The target is a tail assembly chaperone from Chloroflexota, possibly a single domain of it.

Target sequence: MPKAPIELTLYDDADEPIIKLSRVTVPWGILKKAVRLSKTLTQKPEDISDEQIDELTDLVVMIFGEEKVTRDDLEKRADVNDMINVIQSIVSRGRGLVPNAPPAAGK

Starting nanobody binder, numbered sequentially along the chain: QVQLQESGGGLVQPGGSLRLSCAASGDVSSIVRMGWYRQSPGKQRELVATIYGDSSINHVYSVKGRFTISRENAKNAWYLQMNSLKPEDTGVYYCHALFRSDSGSWGQGTQVTVSS

Backbone model:
């Protein structure tokens, strides 16, 4: 049974969709980074550093691959809420491992 | 399916120019973005430039305005104009097509050597 993919849409300068990126599987190492960054995103806005924002951007590049999306693409063509949703979707998938779907199941 | 063929590489002196071409055949309408990448021996492949399907959306990375990416729709060809070439520009240059399905295809590569 296919897993629900992690998705991200890139937009052009007229705010029209260019492409919807997707990834079905998320490596375990990505979960650790996503959880750390998710905690950062719940901090007060003045406490979030430029380095932490860059780390989020780099994680999204890692998720989809540089041949599909670049840092510049994300900075110019990804919606802020969609970027946050990518991280939250990964964290939610990991939380399902604890209460509802153990990590060892189904792989 | 889309096939990509790079050409235009070669040996050139520092300060010279080369124009790389990436010709696409097959279902070319499925391409949403073309990119140029380069790889020097012992180094990771790095992004040089991208151009989206309507050609109005393009970006050139980290070469201080010496390179220009363009598309010629009539020929299904993409170009990388490389001016003021330096020895550090030496490497194998690849084109990469990103499709609407979010899959991709690489060309075979063309060697660029900048040497005095």
């Amino acid at each position: 049974m296919p897993k629900a993919p992690i998705e991200l849409t890139l937009y052009d300068d007229a705010d029209e969709p260019i492409i919807k990126l997707s990834r079905v599987t998320v490596p375990w190492g990505i979960l650790k980074k996503a959880v750390r960054l998710s905690k950062t995103l719940t901090q007060k806005p003045e406490d979030i550093s430029d380095e932490q924002i860059d780390e989020l951007t780099d994680l999204v590049v890692m998720i989809f691959g540089e041949e599909k999306v670049t840092r510049d693409d994300l900075e110019k063509r990804a919606d802020v809420n969609d970027m946050i949703n990518v991280i939250q979707s990964i964290v939610s998938r990991g939380r399902g491992l604890v209460p509802n779907a153990p990590p060892a199941a189904g792989k | 399916q889309v096939q990509l063929q790079e050409s235009g590489g070669g040996l050139v002196q520092p300060g010279g120019s080369l124009r790389l071409s990436c010709a696409a055949s097959g279902d070319v309408s499925s391409i949403v973005r073309m990119g140029w990448y380069r790889q020097s021996p012992g180094k990771q492949r790095e992004l040089v430039a991208t151009i989206y399907g309507d050609s109005s959306i393009n970006h050139v990375y980290s070469v201080k305005g010496r390179f220009t990416i363009s598309r010629e729709n009539a020929k299904n060809a993409w170009y990388l104009q490389m001016n003021s070439l330096k020895p550090e520009d030496t490497g194998v240059y690849y084109c990469h097509a990103l499709f609407r399905s979010d899959s991709g295809s690489w060309g075979q590569g063309t060697q660029v050597t900048v040497s005095s």

All structures and binding outcomes described here are computational predictions, and none has been measured.

The first step, R100->Y in the binder's CDR3, underperforms the starting design in silico by a wide margin. The arginine only grazes target I18 and I19, yet with tyrosine there is no reliable model of the complex. Such light contact does not explain the loss, though the loop may need a flexible or positively charged residue here. The starting design remains the current lead.

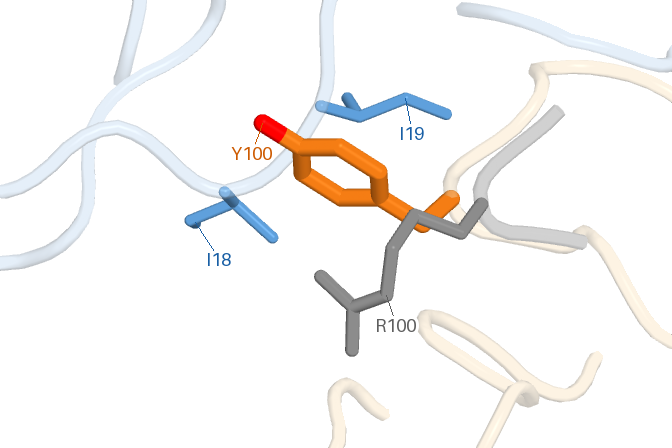
R100->Y near target I18 and I19, with the old side chain in gray, the new one in orange and target residues in blue. These views use one predicted model apiece and draw its polar contacts as dashes; the text goes by what most predictions agree on, which may be fewer bonds.

With G104->Y, also in CDR3, the binder outperforms the starting design in silico. Glycine makes no lasting contact with the target, whereas tyrosine rests against E67 and K68 in a target loop. Both are charged, but their side chains have hydrocarbon stretches that an aromatic ring can cover, and this added packing probably accounts for the gain. The Y104 variant becomes the current lead.

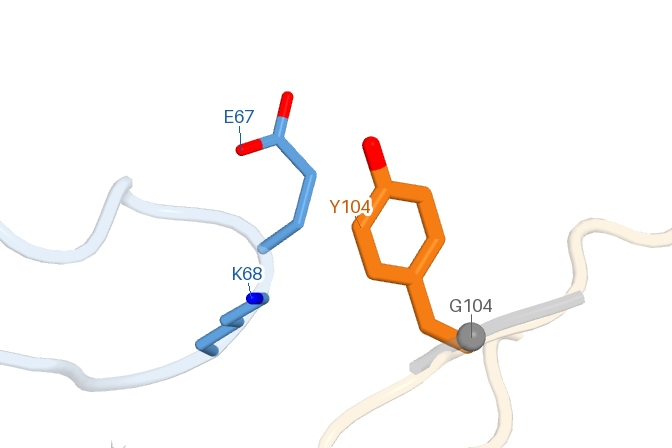
G104->Y beside target E67 and K68.

The CDR3 swap D102->E underperforms the current lead in silico. The binder's aspartate lies against target I19 and L21, hydrogen bonds to the backbone of target S22, and holds target K68 through both a salt bridge and a backbone hydrogen bond. Glutamate keeps the salt bridge and adds a bond to the S22 side chain, but gives up the I19 packing and the backbone bond to K68. The extra methylene seems to spoil a close fit, so D102 stays.

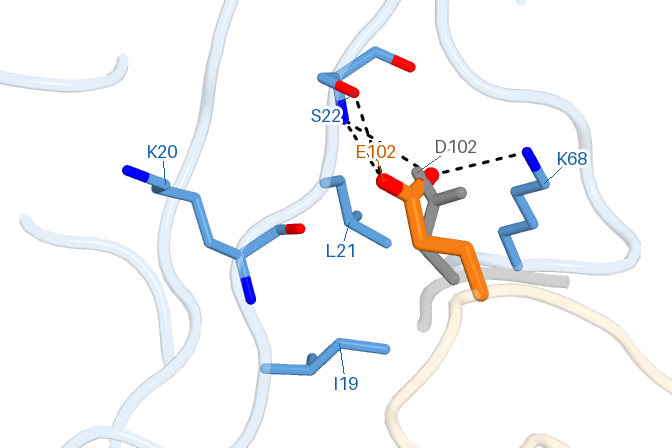
D102->E with target I19, K20, L21, S22 and K68.

At the same position, D102->P falls far below the current lead in silico, and the binder can no longer be placed on the target with confidence. Proline has no carboxylate to pair with target K68 and no backbone NH to donate, and its ring restricts the shape of the loop. Any of these could undo the network around the aspartate.

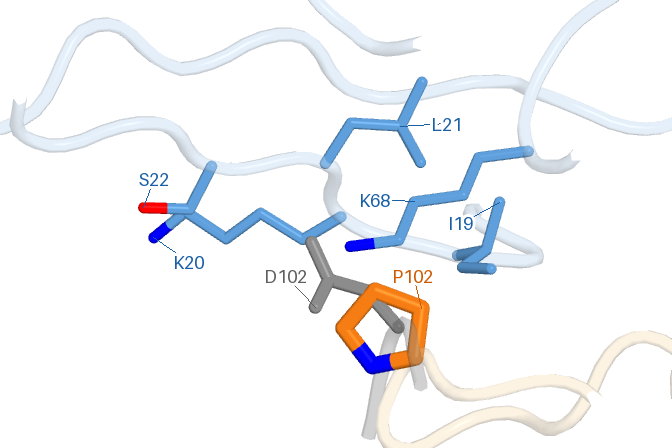
D102->P with target I19, K20, L21, S22 and K68.

In CDR1, V32->T underperforms heavily in silico and yields no dependable complex. In the current lead, the valine packs against I18 on a target strand. Threonine has nearly the same shape but replaces a methyl group with a hydroxyl, which suggests that this spot needs a nonpolar surface. The binder keeps V32.

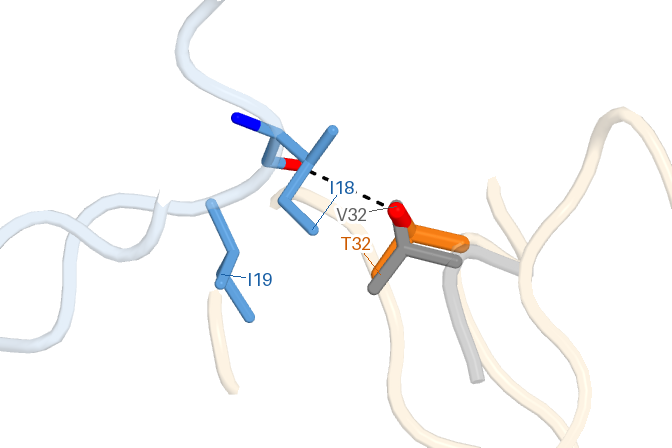
V32->T next to target I18 and I19.

Y52->I, in CDR2, also underperforms by a large margin in silico. The tyrosine reaches from target I18 to D73 and R77 on a target helix, packing against them and hydrogen bonding to D73. With isoleucine, the predicted binding arrangement becomes uncertain. A shorter, branched side chain offers neither a flat ring nor a hydrogen bond donor, so hydrophobicity alone appears insufficient.

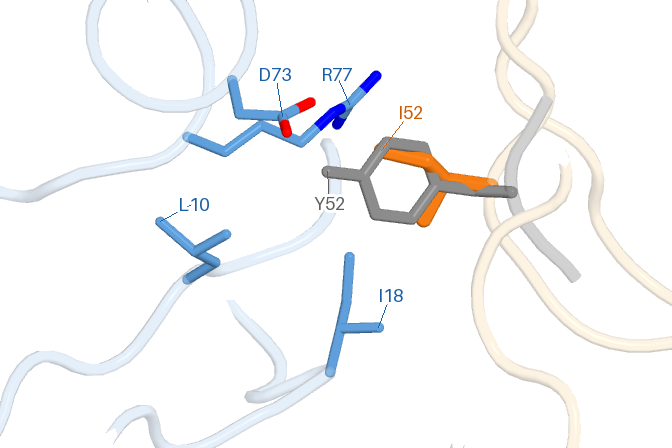
Y52->I among target L10, I18, D73 and R77.

The next step, S56->W in CDR2, leaves the binder far behind the current lead in silico. The serine has no consistent target contact to lose, yet the tryptophan variant gives no trustworthy bound structure. The contacts offer no explanation, although a bulky, rigid ring may be hard to accommodate near the charged target residues D12, D13 and R77. The swap is dropped.

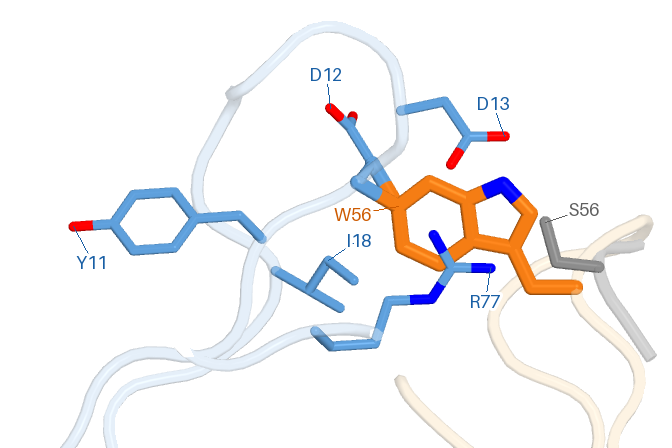
S56->W near target Y11, D12, D13, I18 and R77.

The CDR3 pair H96->N/F99->M underperforms the current lead in silico. The histidine packs against target E67 and hydrogen bonds to its backbone, while asparagine retains only a faint contact. At binder position 99, phenylalanine and methionine alike just brush target I19. The weaker hold on E67 is a plausible cause, but the swaps are made together and their effects cannot be separated. Neither is kept.

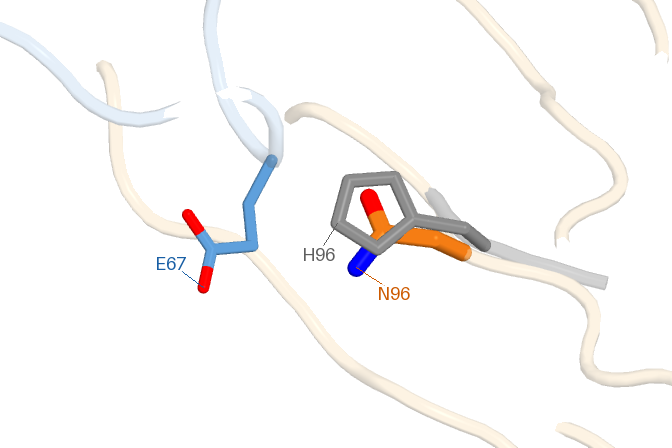
H96->N beside target E67.

Back in CDR2, Y52->W outperforms the current lead in silico. Tryptophan preserves the packing against target I18, D73 and R77, still hydrogen bonds to D73, and extends to target L10 and I19. The larger ring probably fills the hydrophobic patch better while keeping a donor for the acid. Nearby, binder D54 gains a salt bridge with target R77, though it also comes close to the like charge of target D13. The current lead now carries W52 and Y104.

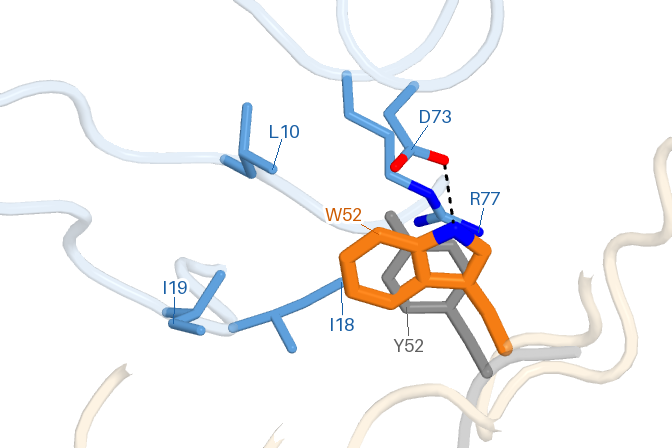
Y52->W among target L10, I18, I19, D73 and R77.

W52->E/D54->E underperforms sharply in silico, with no credible placement of the binder. Glutamate at position 52 removes the ring that covers target L10, I18 and I19 and would put a negative charge near target D73. At position 54, the longer acid could shift the balance between attraction to target R77 and repulsion from target D13. Losing the tryptophan seems the likelier cause, but this step does not isolate it, and both swaps are discarded.

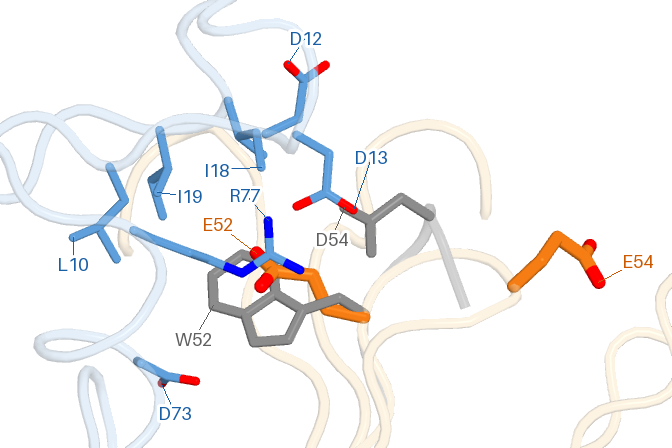
W52->E/D54->E laid onto the earlier design's pose, with target L10, D12, D13, I18, I19, D73 and R77.

Shortening a CDR3 side chain with L98->V puts the binder well below the current lead in silico, a large drop. Leucine packs against target I19 and K68, whereas valine only skims these residues and E67. Binder R33 also loses its hydrogen bond to the K68 backbone. New contacts form in CDR2, from binder D54 to target D12 and D13 and from binder S56 to target R77, but they evidently do not compensate. Leucine's reach appears necessary to seat this part of the interface.

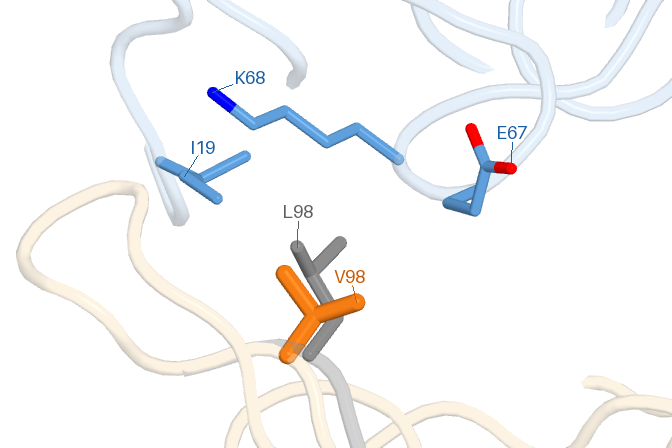
L98->V with target I19, E67 and K68.

The CDR3 swap Y104->K greatly underperforms the current lead in silico. Lysine still lies against target E67 and forms a salt bridge with it, but the tyrosine's packing against target K68 disappears. The new positive charge may also be unwelcome so near K68. A ring that covers both residues seems to be worth more than an ion pair with one, and Y104 is retained.

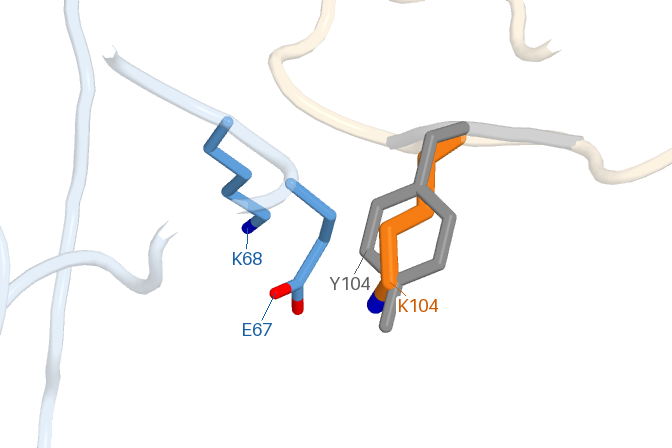
Y104->K beside target E67 and K68.

Changing neighboring CDR2 residues with S55->G/S56->K gives a design that outperforms the current lead in silico. Position 55 makes no persistent target contact as either serine or glycine. At position 56, serine only grazes target R77, while lysine packs against it and forms a salt bridge with target D13. The close approach of binder D54 to D13 also disappears. A flexible, positive side chain plausibly suits this acidic loop better than the tryptophan tried earlier, but glycine may help by letting CDR2 adjust, so the gain belongs to the pair. Both swaps join W52 and Y104 in the current lead.

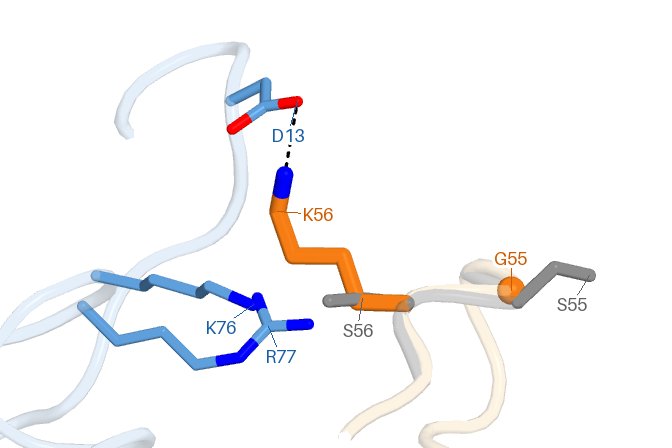
S55->G/S56->K near target D13, K76 and R77.

In CDR3, D102->L underperforms in silico. Leucine packs along target I19, K20 and L21 and against K68, but forfeits the salt bridge and the hydrogen bonds to K68 and S22. Elsewhere, binder K56 and the backbone of binder I57 gain contact with target K76, while framework Y37 loses its hydrogen bond to the backbone of target E66. Together with the glutamate and proline results, this suggests that position 102 needs both the charge and the short reach of aspartate.

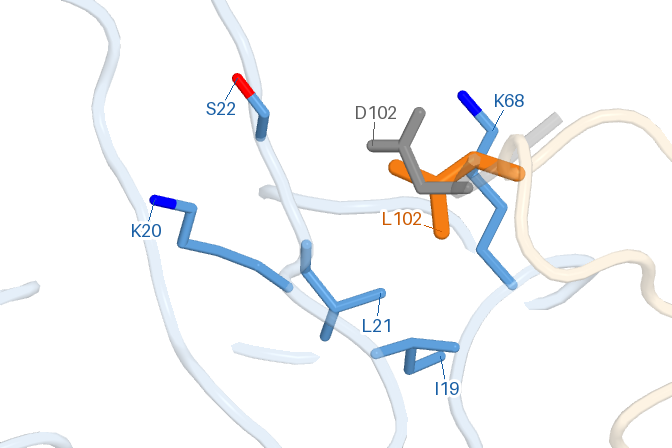
D102->L with target I19, K20, L21, S22 and K68.

R100->K, in CDR3, performs about on a par with the current lead in silico. Where arginine lightly brushes target I18 and I19, lysine hydrogen bonds to the I18 backbone, with no clear benefit. Since lysine is tolerated and tyrosine was not, a long, positively charged side chain may matter more here than any particular contact. The current lead keeps R100.

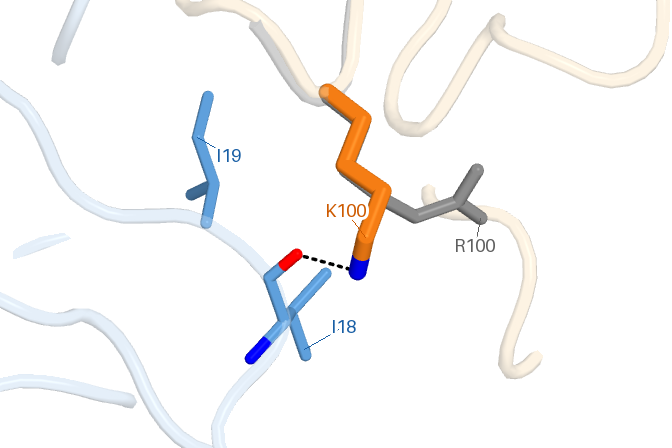
R100->K near target I18 and I19.

The CDR2 swap W52->I underperforms severely in silico and leaves the position of the binder unresolved. Isoleucine is unlikely to match the tryptophan's span from target L10, I18 and I19 to D73 and R77, and its side chain cannot hydrogen bond to D73. The result mirrors Y52->I, so the other swaps accumulated since then do not seem to relieve the need for an aromatic donor here.

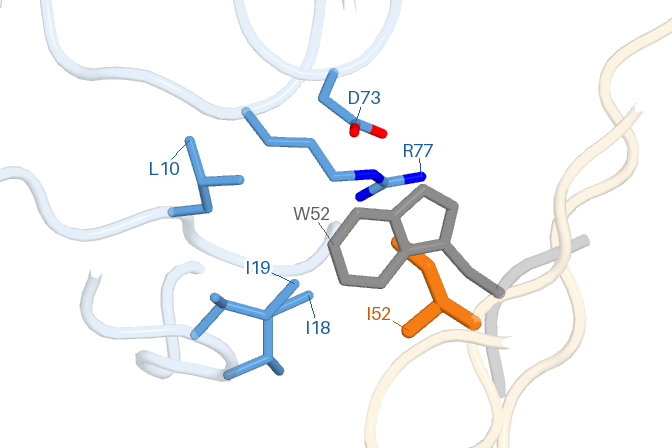
W52->I among target L10, I18, I19, D73 and R77.

In CDR1, R33->M trails the current lead by a wide margin in silico, and no convincing complex emerges. The arginine links a target loop to a target helix, hydrogen bonding to the backbone of E67 and K68 while forming a salt bridge with D73. Methionine is also long and flexible, but it lacks the charge and the donors, which are probably what this site requires.

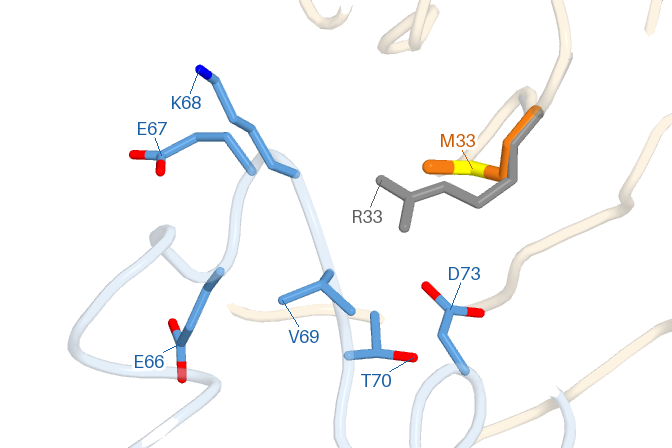
R33->M laid onto the earlier design's pose, with target E66, E67, K68, V69, T70 and D73.

R33->H likewise underperforms strongly in silico, again without a reliable bound structure. Histidine can donate a hydrogen bond, but it is shorter than arginine and mostly uncharged at neutral pH. It is therefore unlikely to engage the backbone of target E67 and K68 and the acid of target D73 at once. R33 stays in the current lead.

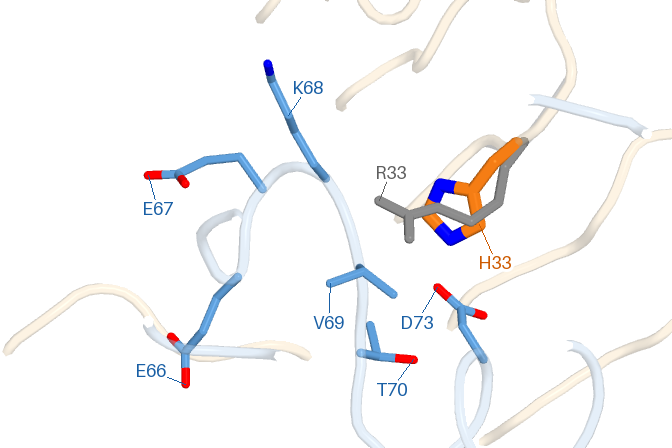
R33->H laid onto the earlier design's pose, with target E66, E67, K68, V69, T70 and D73.

The best design overall carries Y52->W/S55->G/S56->K/G104->Y. It far outperforms the starting nanobody in silico, and its interface is predicted with confidence.

Final sequence: QVQLQESGGGLVQPGGSLRLSCAASGDVSSIVRMGWYRQSPGKQRELVATIWGDGKINHVYSVKGRFTISRENAKNAWYLQMNSLKPEDTGVYYCHALFRSDSYSWGQGTQVTVSS

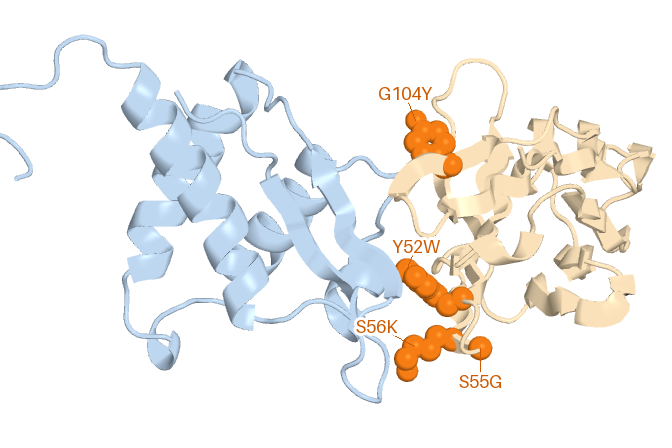
The whole final complex, with the target in pale blue, the binder in pale orange and the side chains that differ from the start as orange spheres.

The predictions favor a binder that covers the target's hydrophobic patch at L10, I18, I19 and L21 while pairing with the charges around it. Binder position 52 does best with a large aromatic that can hydrogen bond to target D73, tryptophan ahead of tyrosine. It is supported by nonpolar V32 against target I18 and by the full length of L98 against target I19 and K68. The main polar anchors are binder R33, which ties target D73 to the backbone of E67 and K68, and binder D102, which engages target S22 and K68.

Around this core, the predictions favor tyrosine at binder position 104 over target E67 and K68, and arginine or lysine at position 100. They also favor binder K56, introduced with G55, facing target D13, and support keeping H96 with F99. In the final model, binder D54 pairs with target R77, N58 packs against target D72, and framework Y37, L47 and W106 meet target E66, T70 and E67, respectively.

The changes to avoid, according to these predictions, are removing the ring at binder position 52 or 104, making position 32 polar, shortening L98, replacing R33 or D102, and placing tryptophan at position 56 or tyrosine at position 100. A new salt bridge or hydrogen bond is not expected to improve binding to this target if it costs existing close packing.